# A nanobody against a bacterial MaoC-like protein

The target is a MaoC-like domain-containing protein from bacteria, and the sequence shown may be just one domain of it.

Target sequence: MAIEKGQTFSGSEKVDKYRPIYYAGASGDFNPIHIDPEFGKMVGLGGAILQGLCTLAFASKTVTDWAGDPGKLKRLKCRFSAPVLMEDTISIQGTVADVQTGRAKIDLKVVNHNGVEVLQQVEAEVEA

Starting nanobody: EVQLVESGGGLVQAGGSLRLSCVASGIDVEDSILAWYRQPPGNERDWVATIYLGLINYADSVKGRFTVSRDNAKNTLYLQMNSLEPEDTATYYCWDYNNRIWGQGTLVTVSS

Co-folded model of the target and the binder:
Amino acid sequence: MAIEKGQTFSGSEKVDKYRPIYYAGASGDFNPIHIDPEFGKMVGLGGAILQGLCTLAFASKTVTDWAGDPGKLKRLKCRFSAPVLMEDTISIQGTVADVQTGRAKIDLKVVNHNGVEVLQQVEAEVEA
Amino acid sequence: EVQLVESGGGLVQAGGSLRLSCVASGIDVEDSILAWYRQPPGNERDWVATIYLGLINYADSVKGRFTVSRDNAKNTLYLQMNSLEPEDTATYYCWDYNNRIWGQGTLVTVSS
């Protein structure tokens, strides 16, 4: 399947209360702000918040599922812009912004259920 | 290495105002989970406020009087303290949750 400018794709991830616990085991990030809801309340975060790199992993998964091969993802960058809370659904929307020289540039929009961007300046590059 | 340096403390009359600064290096205040705490003389450190991206929360005792802000270009966290009361007398610290680093603190004394 040829990758062409203007193509779109999407993904979605539900963040249940166990997601940051599973990610902690995989990543080694056991910061209490991610795994202890009472600690998060005590320090004014309202509960546990998801690790930022886990949110970026949702974007990565969406791109690689669409591309059909994880090896095709060559670059992924972002800026964190809002915390991800428990029980939220994160929506990922990708658009092929440019195709050149065997590479495609993908712009991504990553928002919570209220439409708030949780990642900004999200750009991926895939083998085309 | 991460460093946090507080400044701006001093002696102030009740009802007055004071702005504290916390200059950071080794992290970016823009996307860090940062907090202000205070330690009254002879007591434990108490949480004052937390800022993370667009989320800002305050302890009930300071709501409406204290405001947290940051200047990303100067990599600095601020605490604006208005309507100060003698009970606000404490050493004020900034805290980086991810690296578990405290600053050295800055003393605020509020006289009646």
């Amino acid at each position: 399947m040829a990758i062409e400018k203007g193509q779109t794709f999407s993904g979605s991830e539900k963040v249940d209360k166990y997601r940051p616990i599973y990610y902690a085991g995989a990543s080694g990030d056991f910061n209490p702000i991610h795994i202890d809801p009472e600690f998060g309340k005590m320090v004014g975060l309202g509960g546990a918040i998801l690790q930022g790199l886990c949110t970026l992993a949702f974007a990565s998964k969406t791109v690689t599922d669409w591309a059909g091969d994880p090896g095709k993802l060559k670059r992924l960058k972002c800026r964190f812009s809002a915390p991800v809370l428990m029980e939220d659904t994160i929506s990922i929307q990708g658009t092929v912004a440019d195709v050149q020289t065997g590479r495609a540039k993908i712009d991504l929009k990553v928002v919570n259920h209220n439409g708030v961007e949780v990642l900004q300046q999200v750009e991926a590059e895939v083998e085309a | 290495e991460v460093q946090l340096v507080e400044s701006g403390g001093g002696l102030v009359q009740a009802g007055g105002s004071l702005r504290l600064s916390c200059v950071a290096s080794g992290i970016d205040v823009e996307d860090s989970i940062l907090a202000w705490y205070r330690q009254p003389p002879g007591n434990e450190r108490d949480w004052v406020a937390t800022i993370y991206l667009g989320l800002i929360n305050y302890a009930d005792s300071v709501k409406g009087r204290f405001t947290v802000s940051r200047d990303n270009a100067k990599n600095t966290l601020y605490l604006q303290m208005n309507s100060l009361e003698p009970e606000d007398t404490a050493t004020y610290y900034c805290w980086d949750y991810n690296n578990r680093i405290w600053g050295q603190g800055t003393l605020v004394t509020v006289s009646s």

Residues are numbered sequentially along each chain, not by an antibody scheme. The site combines a helical patch, including the target's Ile33, Phe39 and Val43, with loops carrying Asn31, Gly44, Leu45, Ile49 and the stretch from Arg79 to Pro83. At the start, the binder's CDR1 reaches Arg79, CDR2 lies across the loops, and CDR3 and framework residue Trp47 meet the helical patch.

All structures and binding effects described here are computed, and none has been measured. Each round is compared with the current lead, the best design up to that point, and every substitution is in the binder.

## The CDR1 and CDR2 contacts

Round 1. What does Glu30Gln/Tyr52Phe do to the starting design?

Prediction: Predicted affinity rises, and this variant becomes the current lead. Gln30 gives up the glutamate's salt bridge to the target's Arg79, but binder Asp31 forms one instead. Phe52 keeps the tyrosine's contacts with target Ile49 and Pro83 and adds Leu45. A ring without a hydroxyl may suit these nonpolar neighbors, though neither substitution can be credited alone.

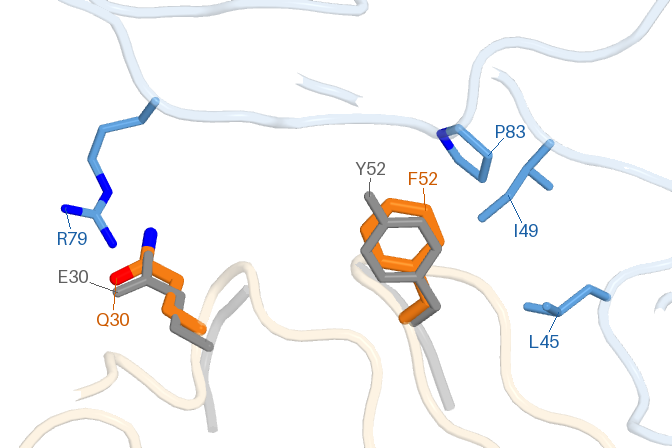
Glu30Gln/Tyr52Phe with target Leu45, Ile49, Arg79 and Pro83; in close-ups, old side chains are gray, new ones orange and target residues blue. In every panel, a dashed line is a polar contact in that particular model; some don't hold up in repeat predictions, and the text doesn't count them.

Round 2. How does Phe52Ile fare in CDR2?

Prediction: It is computed to be strongly unfavorable. The ring lay against the target's Leu45, Ile49 and Pro83, whereas the isoleucine variant cannot be placed reliably. Being hydrophobic is apparently not enough, and a shorter, branched side chain may fail to span this surface.

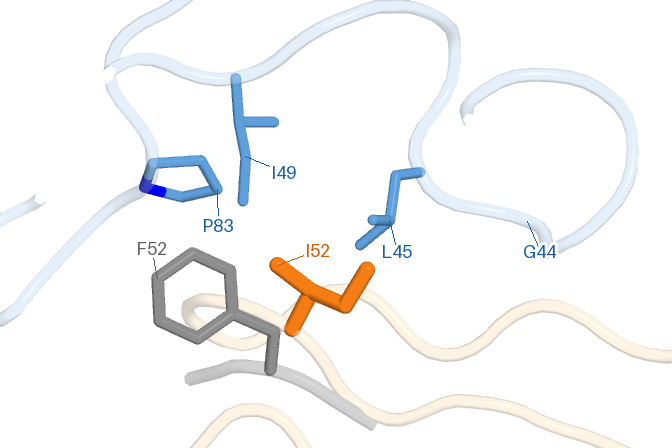
Phe52Ile laid onto the earlier design's pose, with target Gly44, Leu45, Ile49 and Pro83.

Round 3. What follows from Leu55Tyr, also in CDR2?

Prediction: Predicted affinity falls sharply. Leu55 rested against the target's Leu45, and with tyrosine no dependable binding arrangement emerges. The larger, stiffer ring may not fit where leucine did.

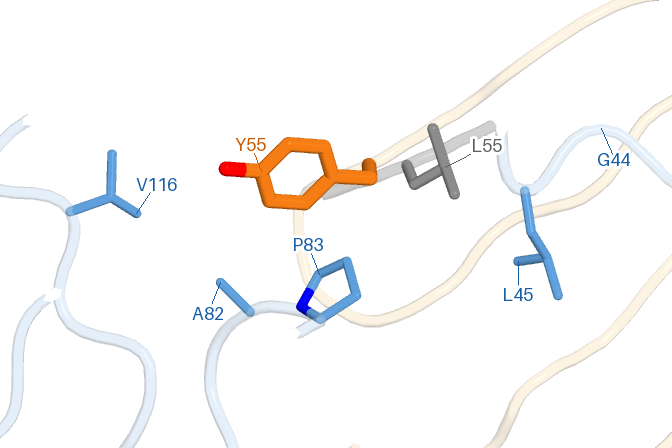
Leu55Tyr with target Gly44, Leu45, Ala82, Pro83 and Val116.

## CDR3 together with CDR1

Round 4. What is the effect of Ile33Tyr/Tyr97Leu?

Prediction: The pair is computed to be unfavorable. Binder Tyr33 keeps the isoleucine's contact with target Leu45 and also reaches Val43, hydrogen bonding to its backbone, while binder Trp47 loses its own bond to that backbone. Tyr97 touched the target's Ile33, Phe39 and Val43 and made a backbone hydrogen bond to Asn31; Leu97 retains only Ile33. The losses seem to outweigh the new bond.

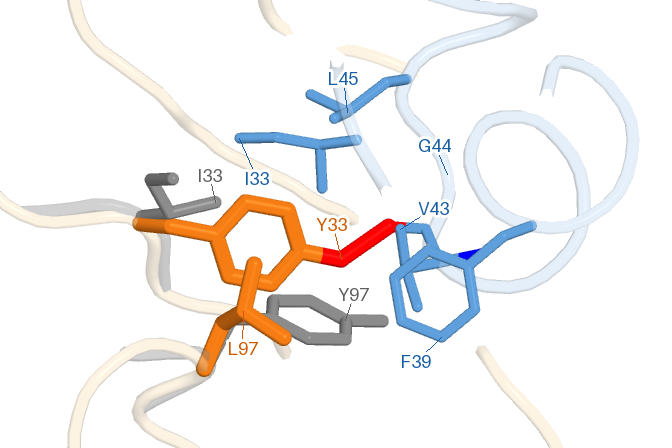
Ile33Tyr/Tyr97Leu, with the old binder laid onto the new pose beside target Ile33, Phe39, Val43, Gly44 and Leu45.

Round 5. Where does Gln30Asp/Arg100Trp leave the design?

Prediction: Predicted affinity drops steeply, and the binder's position becomes uncertain. Gln30 had only grazed the target's Arg79, and Arg100 its Phe30 and Asn31. Such light contacts do not explain so large an effect, which could come from either substitution.

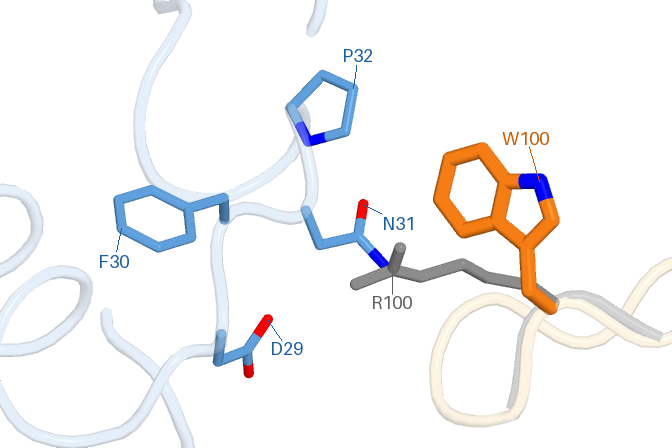
Arg100Trp laid onto the earlier design's pose, with target Asp29, Phe30, Asn31 and Pro32.

## The loop from Arg79 to Pro83

Round 6. How does the design respond to Asp28Gly/Leu53Arg?

Prediction: This combination is computed to be highly unfavorable and yields no trustworthy complex. In the current lead, Asp28 forms a salt bridge with the target's Arg79, and Leu53 covers its Phe80, Ser81 and Ala82. Removing an acid while adding a positive charge near Arg79 could be costly, but the two effects cannot be separated.

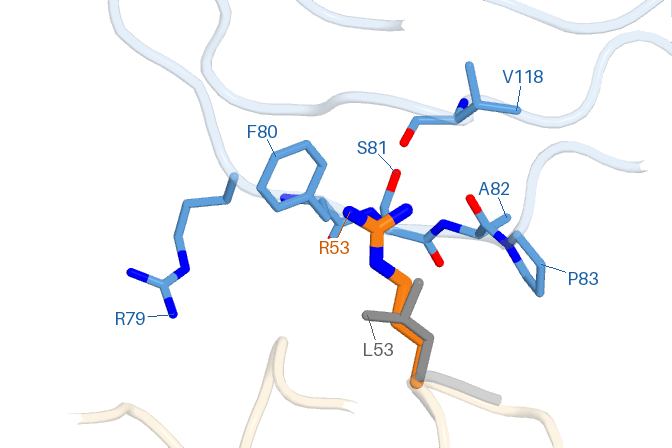
Leu53Arg laid onto the earlier design's pose, with target Arg79 to Pro83 and Val118.

Round 7. What happens with Phe52Met/Arg100Met?

Prediction: Predicted affinity falls a long way, and no convincing pose is found. The variant lacks both the ring that met target Leu45, Ile49 and Pro83 and the arginine that brushed Phe30 and Asn31. This fits a need for an aromatic residue at position 52, although Arg100Met may contribute.

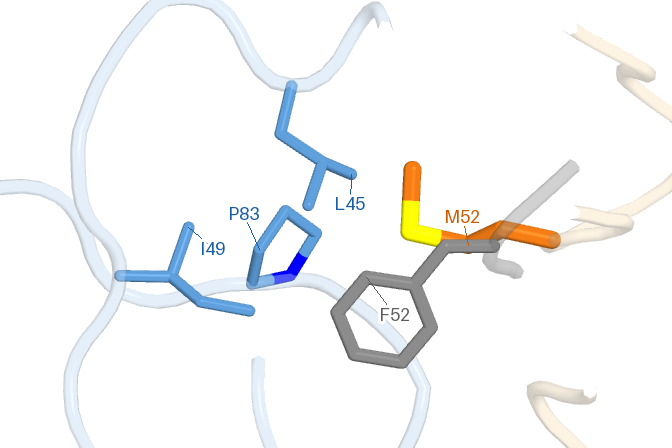
Phe52Met with target Leu45, Ile49 and Pro83.

Round 8. What does Asp31Leu do in CDR1?

Prediction: The substitution is computed to be unfavorable. Binder Asp31 formed a salt bridge with the target's Arg79, while leucine makes no lasting contact. The likely cost is an interaction lost with nothing to replace it.

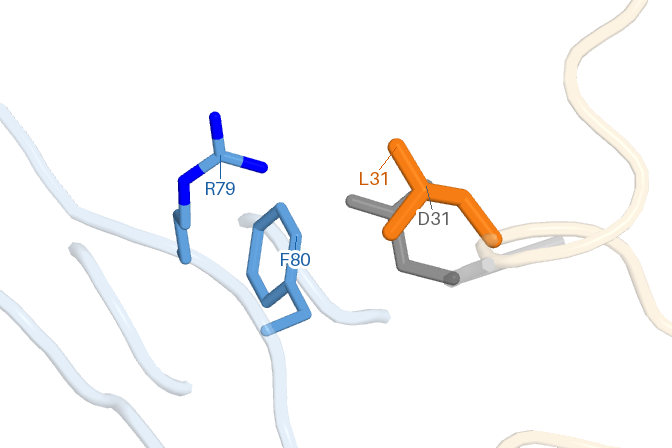
Asp31Leu with target Arg79 and Phe80.

Round 9. And Gln30Gly, one position earlier?

Prediction: Predicted affinity falls. The glutamine's faint contact with target Arg79 disappears, as does the salt bridge from binder Asp31, even though binder Thr50 gains contact with target Gly44. Glycine may loosen CDR1 enough to displace the neighboring aspartate.

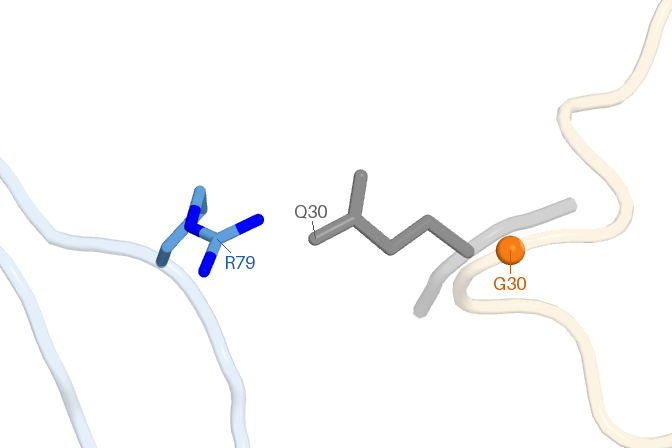
Gln30Gly with target Arg79.

## The helical patch and adjoining loops

Round 10. What comes of Ile33Tyr/Tyr97Ile?

Prediction: The pair is computed to be very unfavorable, with no reliable placement on the target. Binder Ile33 had met target Leu45, and Tyr97 had covered the helical patch. The variant differs from that of round 4 only at position 97, suggesting that isoleucine, branched close to the backbone, fits there less well than leucine alongside Tyr33.

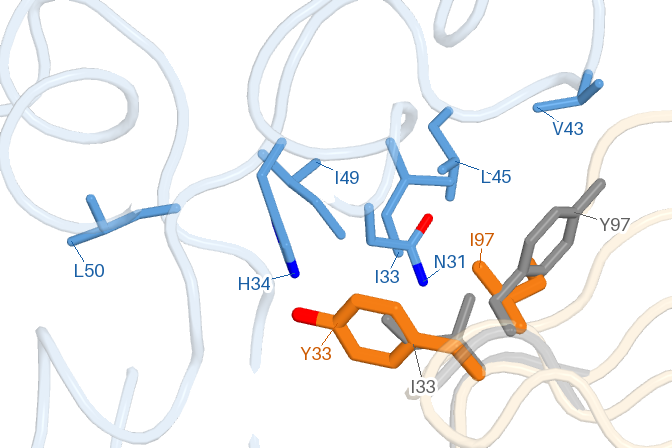
Ile33Tyr/Tyr97Ile laid onto the earlier design's pose, with target Asn31, Ile33, His34, Val43, Leu45, Ile49 and Leu50.

Round 11. What is the result of Leu55Phe?

Prediction: Predicted affinity plunges. Leucine sat against the target's Leu45, but the phenylalanine variant finds no credible pose. Since tyrosine behaves the same way, the ring's size or shape is a likelier obstacle than the hydroxyl.

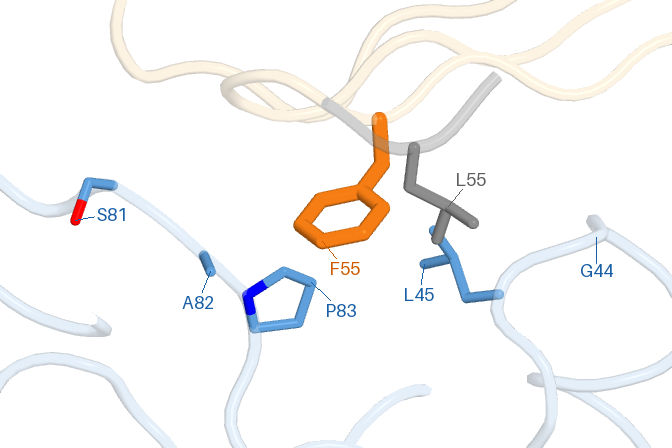
Leu55Phe with target Gly44, Leu45, Ser81, Ala82 and Pro83.

Round 12. How does Leu53Ile compare with the current lead?

Prediction: Predicted affinity is essentially unchanged, and Leu53 stays. Isoleucine keeps the contacts with target Phe80 and Ser81 and lets go of Ala82. This position appears to tolerate a different shape of similar size.

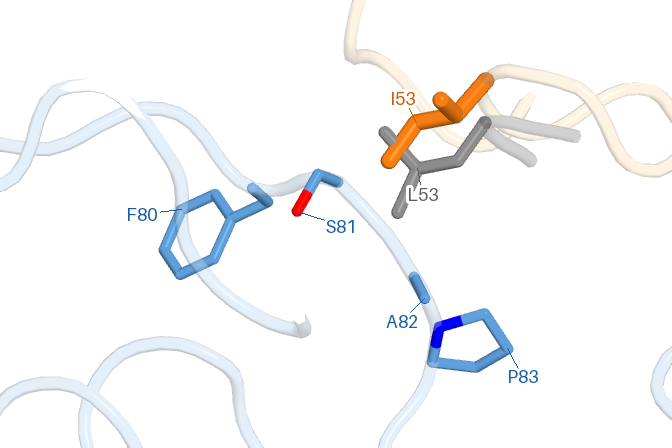
Leu53Ile with target Phe80, Ser81, Ala82 and Pro83.

Round 13. What does Tyr97Phe do in CDR3?

Prediction: It is computed to be favorable and is carried forward. Like tyrosine, Phe97 lies against the target's Ile33, Phe39 and Val43 and keeps the backbone hydrogen bond to Asn31. The unchanged contacts do not explain the gain, but a ring without a hydroxyl may be easier to bury among these nonpolar side chains.

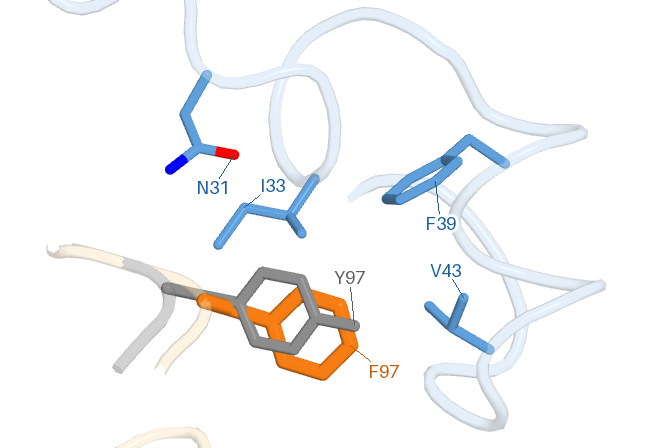
Tyr97Phe with target Asn31, Ile33, Phe39 and Val43.

Round 14. How does Ile33Trp fare in CDR1?

Prediction: Predicted affinity falls drastically. The binder's isoleucine touched target Leu45, and with tryptophan the complex cannot be modelled with confidence. Together with both Ile33Tyr variants, this suggests little room for a large ring here.

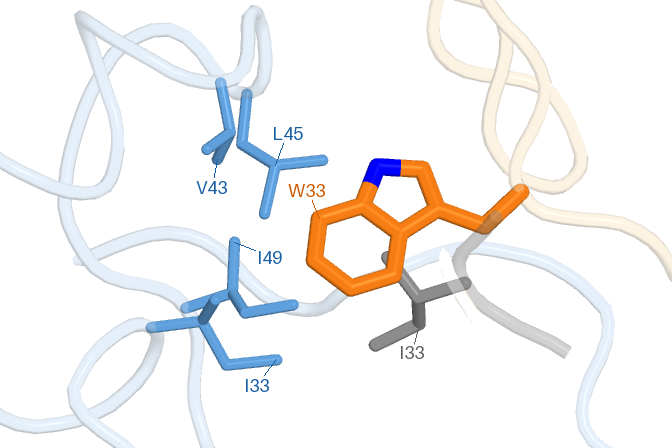
Ile33Trp with target Ile33, Val43, Leu45 and Ile49.

## Around Arg79 and Ser81

Round 15. What is the effect of Leu53His?

Prediction: The substitution is computed to be unfavorable. Where leucine covered target Phe80, Ser81 and Ala82, histidine touches Ser81 and hydrogen bonds to the Phe80 backbone. Binder Phe52 also loses target Ile49, and binder Leu55 loses Pro83. In this setting, the new bond apparently does not repay the lost packing.

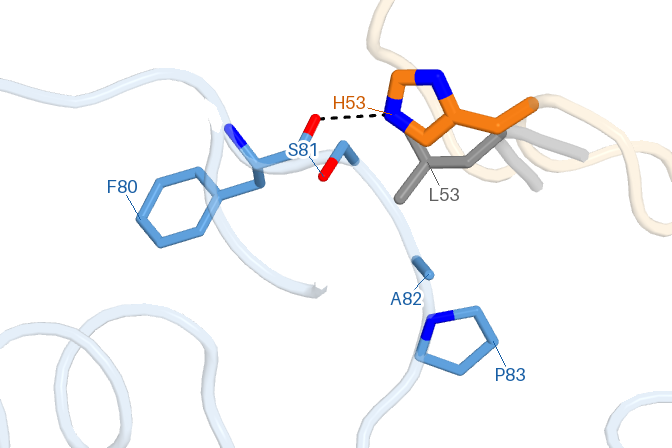
Leu53His with target Phe80, Ser81, Ala82 and Pro83.

Round 16. What follows from Asp28Thr/Asp31Trp?

Prediction: Predicted affinity falls. In this comparison, neither aspartate nor threonine at position 28 holds a stable contact. Trp31 trades the salt bridge with target Arg79 for packing against that residue. This may be a poor exchange here, though both CDR1 acids are removed at once.

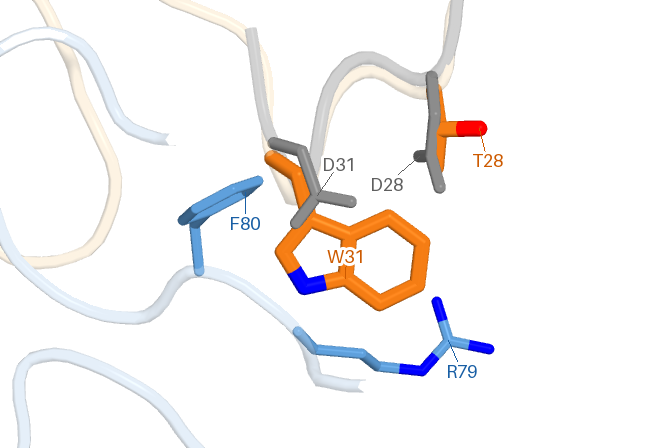
Asp28Thr/Asp31Trp with target Arg79 and Phe80.

Round 17. What happens with Asp31Trp/Leu53His?

Prediction: Predicted affinity rises, and the pair enters the current lead. Trp31 replaces the salt bridge with packing against target Arg79 and Gln120, while His53 keeps only Ser81 of the leucine's contacts. Binder Phe52 leaves target Ile49 and gains Phe80, Ser81 and Ala82, and binder Thr50 loses Leu45.

Each substitution appeared earlier in a variant computed to be unfavorable, so they seem to depend on each other. Perhaps the pair lets Phe52 settle onto the surface that Leu53 used to cover.

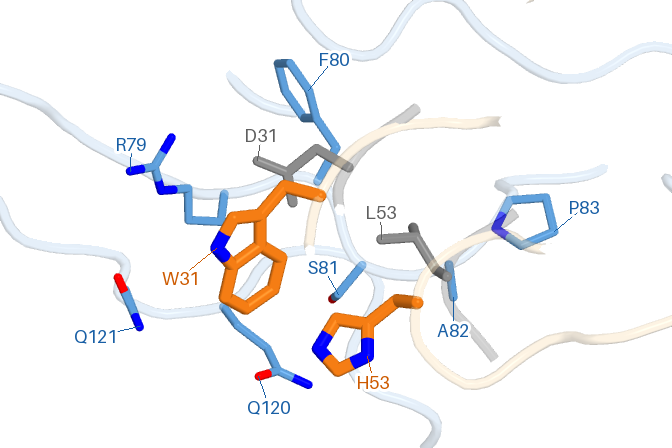
Asp31Trp/Leu53His with target Arg79 to Pro83, Gln120 and Gln121.

Round 18. What does Asp28Thr do on its own?

Prediction: It is computed to be about neutral and is not kept. Asp28 only skims the target's Arg79 in this comparison, and threonine makes no persistent contact. There seems to be little to lose at this position in the current lead.

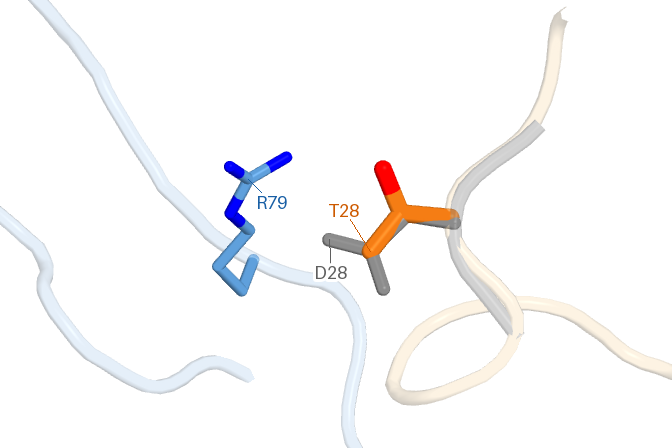
Asp28Thr with target Arg79.

Round 19. How does the design respond to Gln30Glu?

Prediction: The substitution is computed to be favorable and is kept, restoring the starting residue. Neither side chain stays in touch with the target, so direct contacts offer no explanation. Extra negative charge in the loop facing the target's Arg79 might help from a distance.

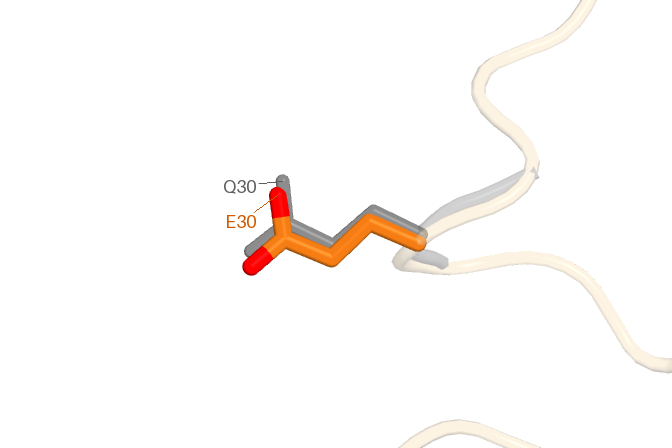
Gln30Glu, with no target residue close enough to be drawn.

## The whole interface

The best design overall comes from round 19. It carries Asp31Trp/Tyr52Phe/Leu53His/Tyr97Phe, its predicted affinity is far above that of the starting nanobody, and its interface is modelled with confidence.

Final nanobody: EVQLVESGGGLVQAGGSLRLSCVASGIDVEWSILAWYRQPPGNERDWVATIFHGLINYADSVKGRFTVSRDNAKNTLYLQMNSLEPEDTATYYCWDFNNRIWGQGTLVTVSS

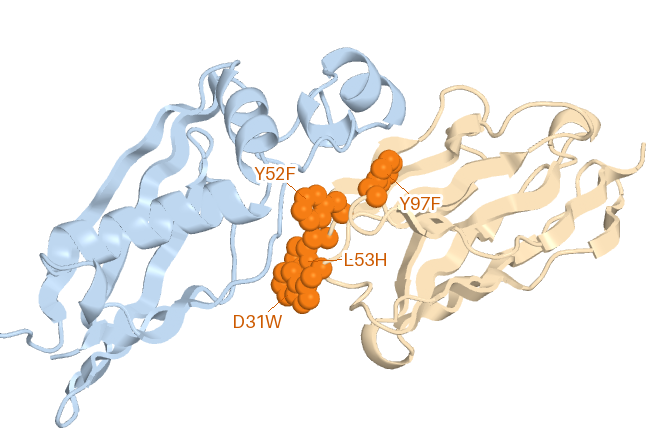
The final complex, with the target pale blue, the binder pale orange and side chains that differ from the start as orange spheres.

The predictions favor aromatic rings without hydroxyls at two binder positions. Phe97 covers the target's Ile33, Phe39 and Val43 and makes a backbone hydrogen bond to Asn31, which binder Arg100 also touches. Phe52 covers the target's Phe80 to Pro83. Binder Trp47, Thr50 and Asn57 hydrogen bond to the backbone of target Val43 or Gly44, though none of the three was varied.

Near the target's Arg79, the predictions favor Trp31 and His53 as a pair, with the tryptophan against Arg79, Ser81 and Gln120 and the histidine against Ser81. Glutamate is preferred to glutamine at binder position 30 in this setting. Asp28 forms a salt bridge with Arg79 in the final model, although that contact comes and goes.

Binder positions 33 and 55 are best left as isoleucine and leucine, since every ring tried there came with lower predicted affinity. The predictions also argue against non-aromatic residues at 52 or 97, glycine at 30, leucine at 31, and His53 without Trp31. Replacing Arg100 or introducing Arg53 calls for caution, though these were tried only alongside other substitutions, as were the non-aromatic residues at 97.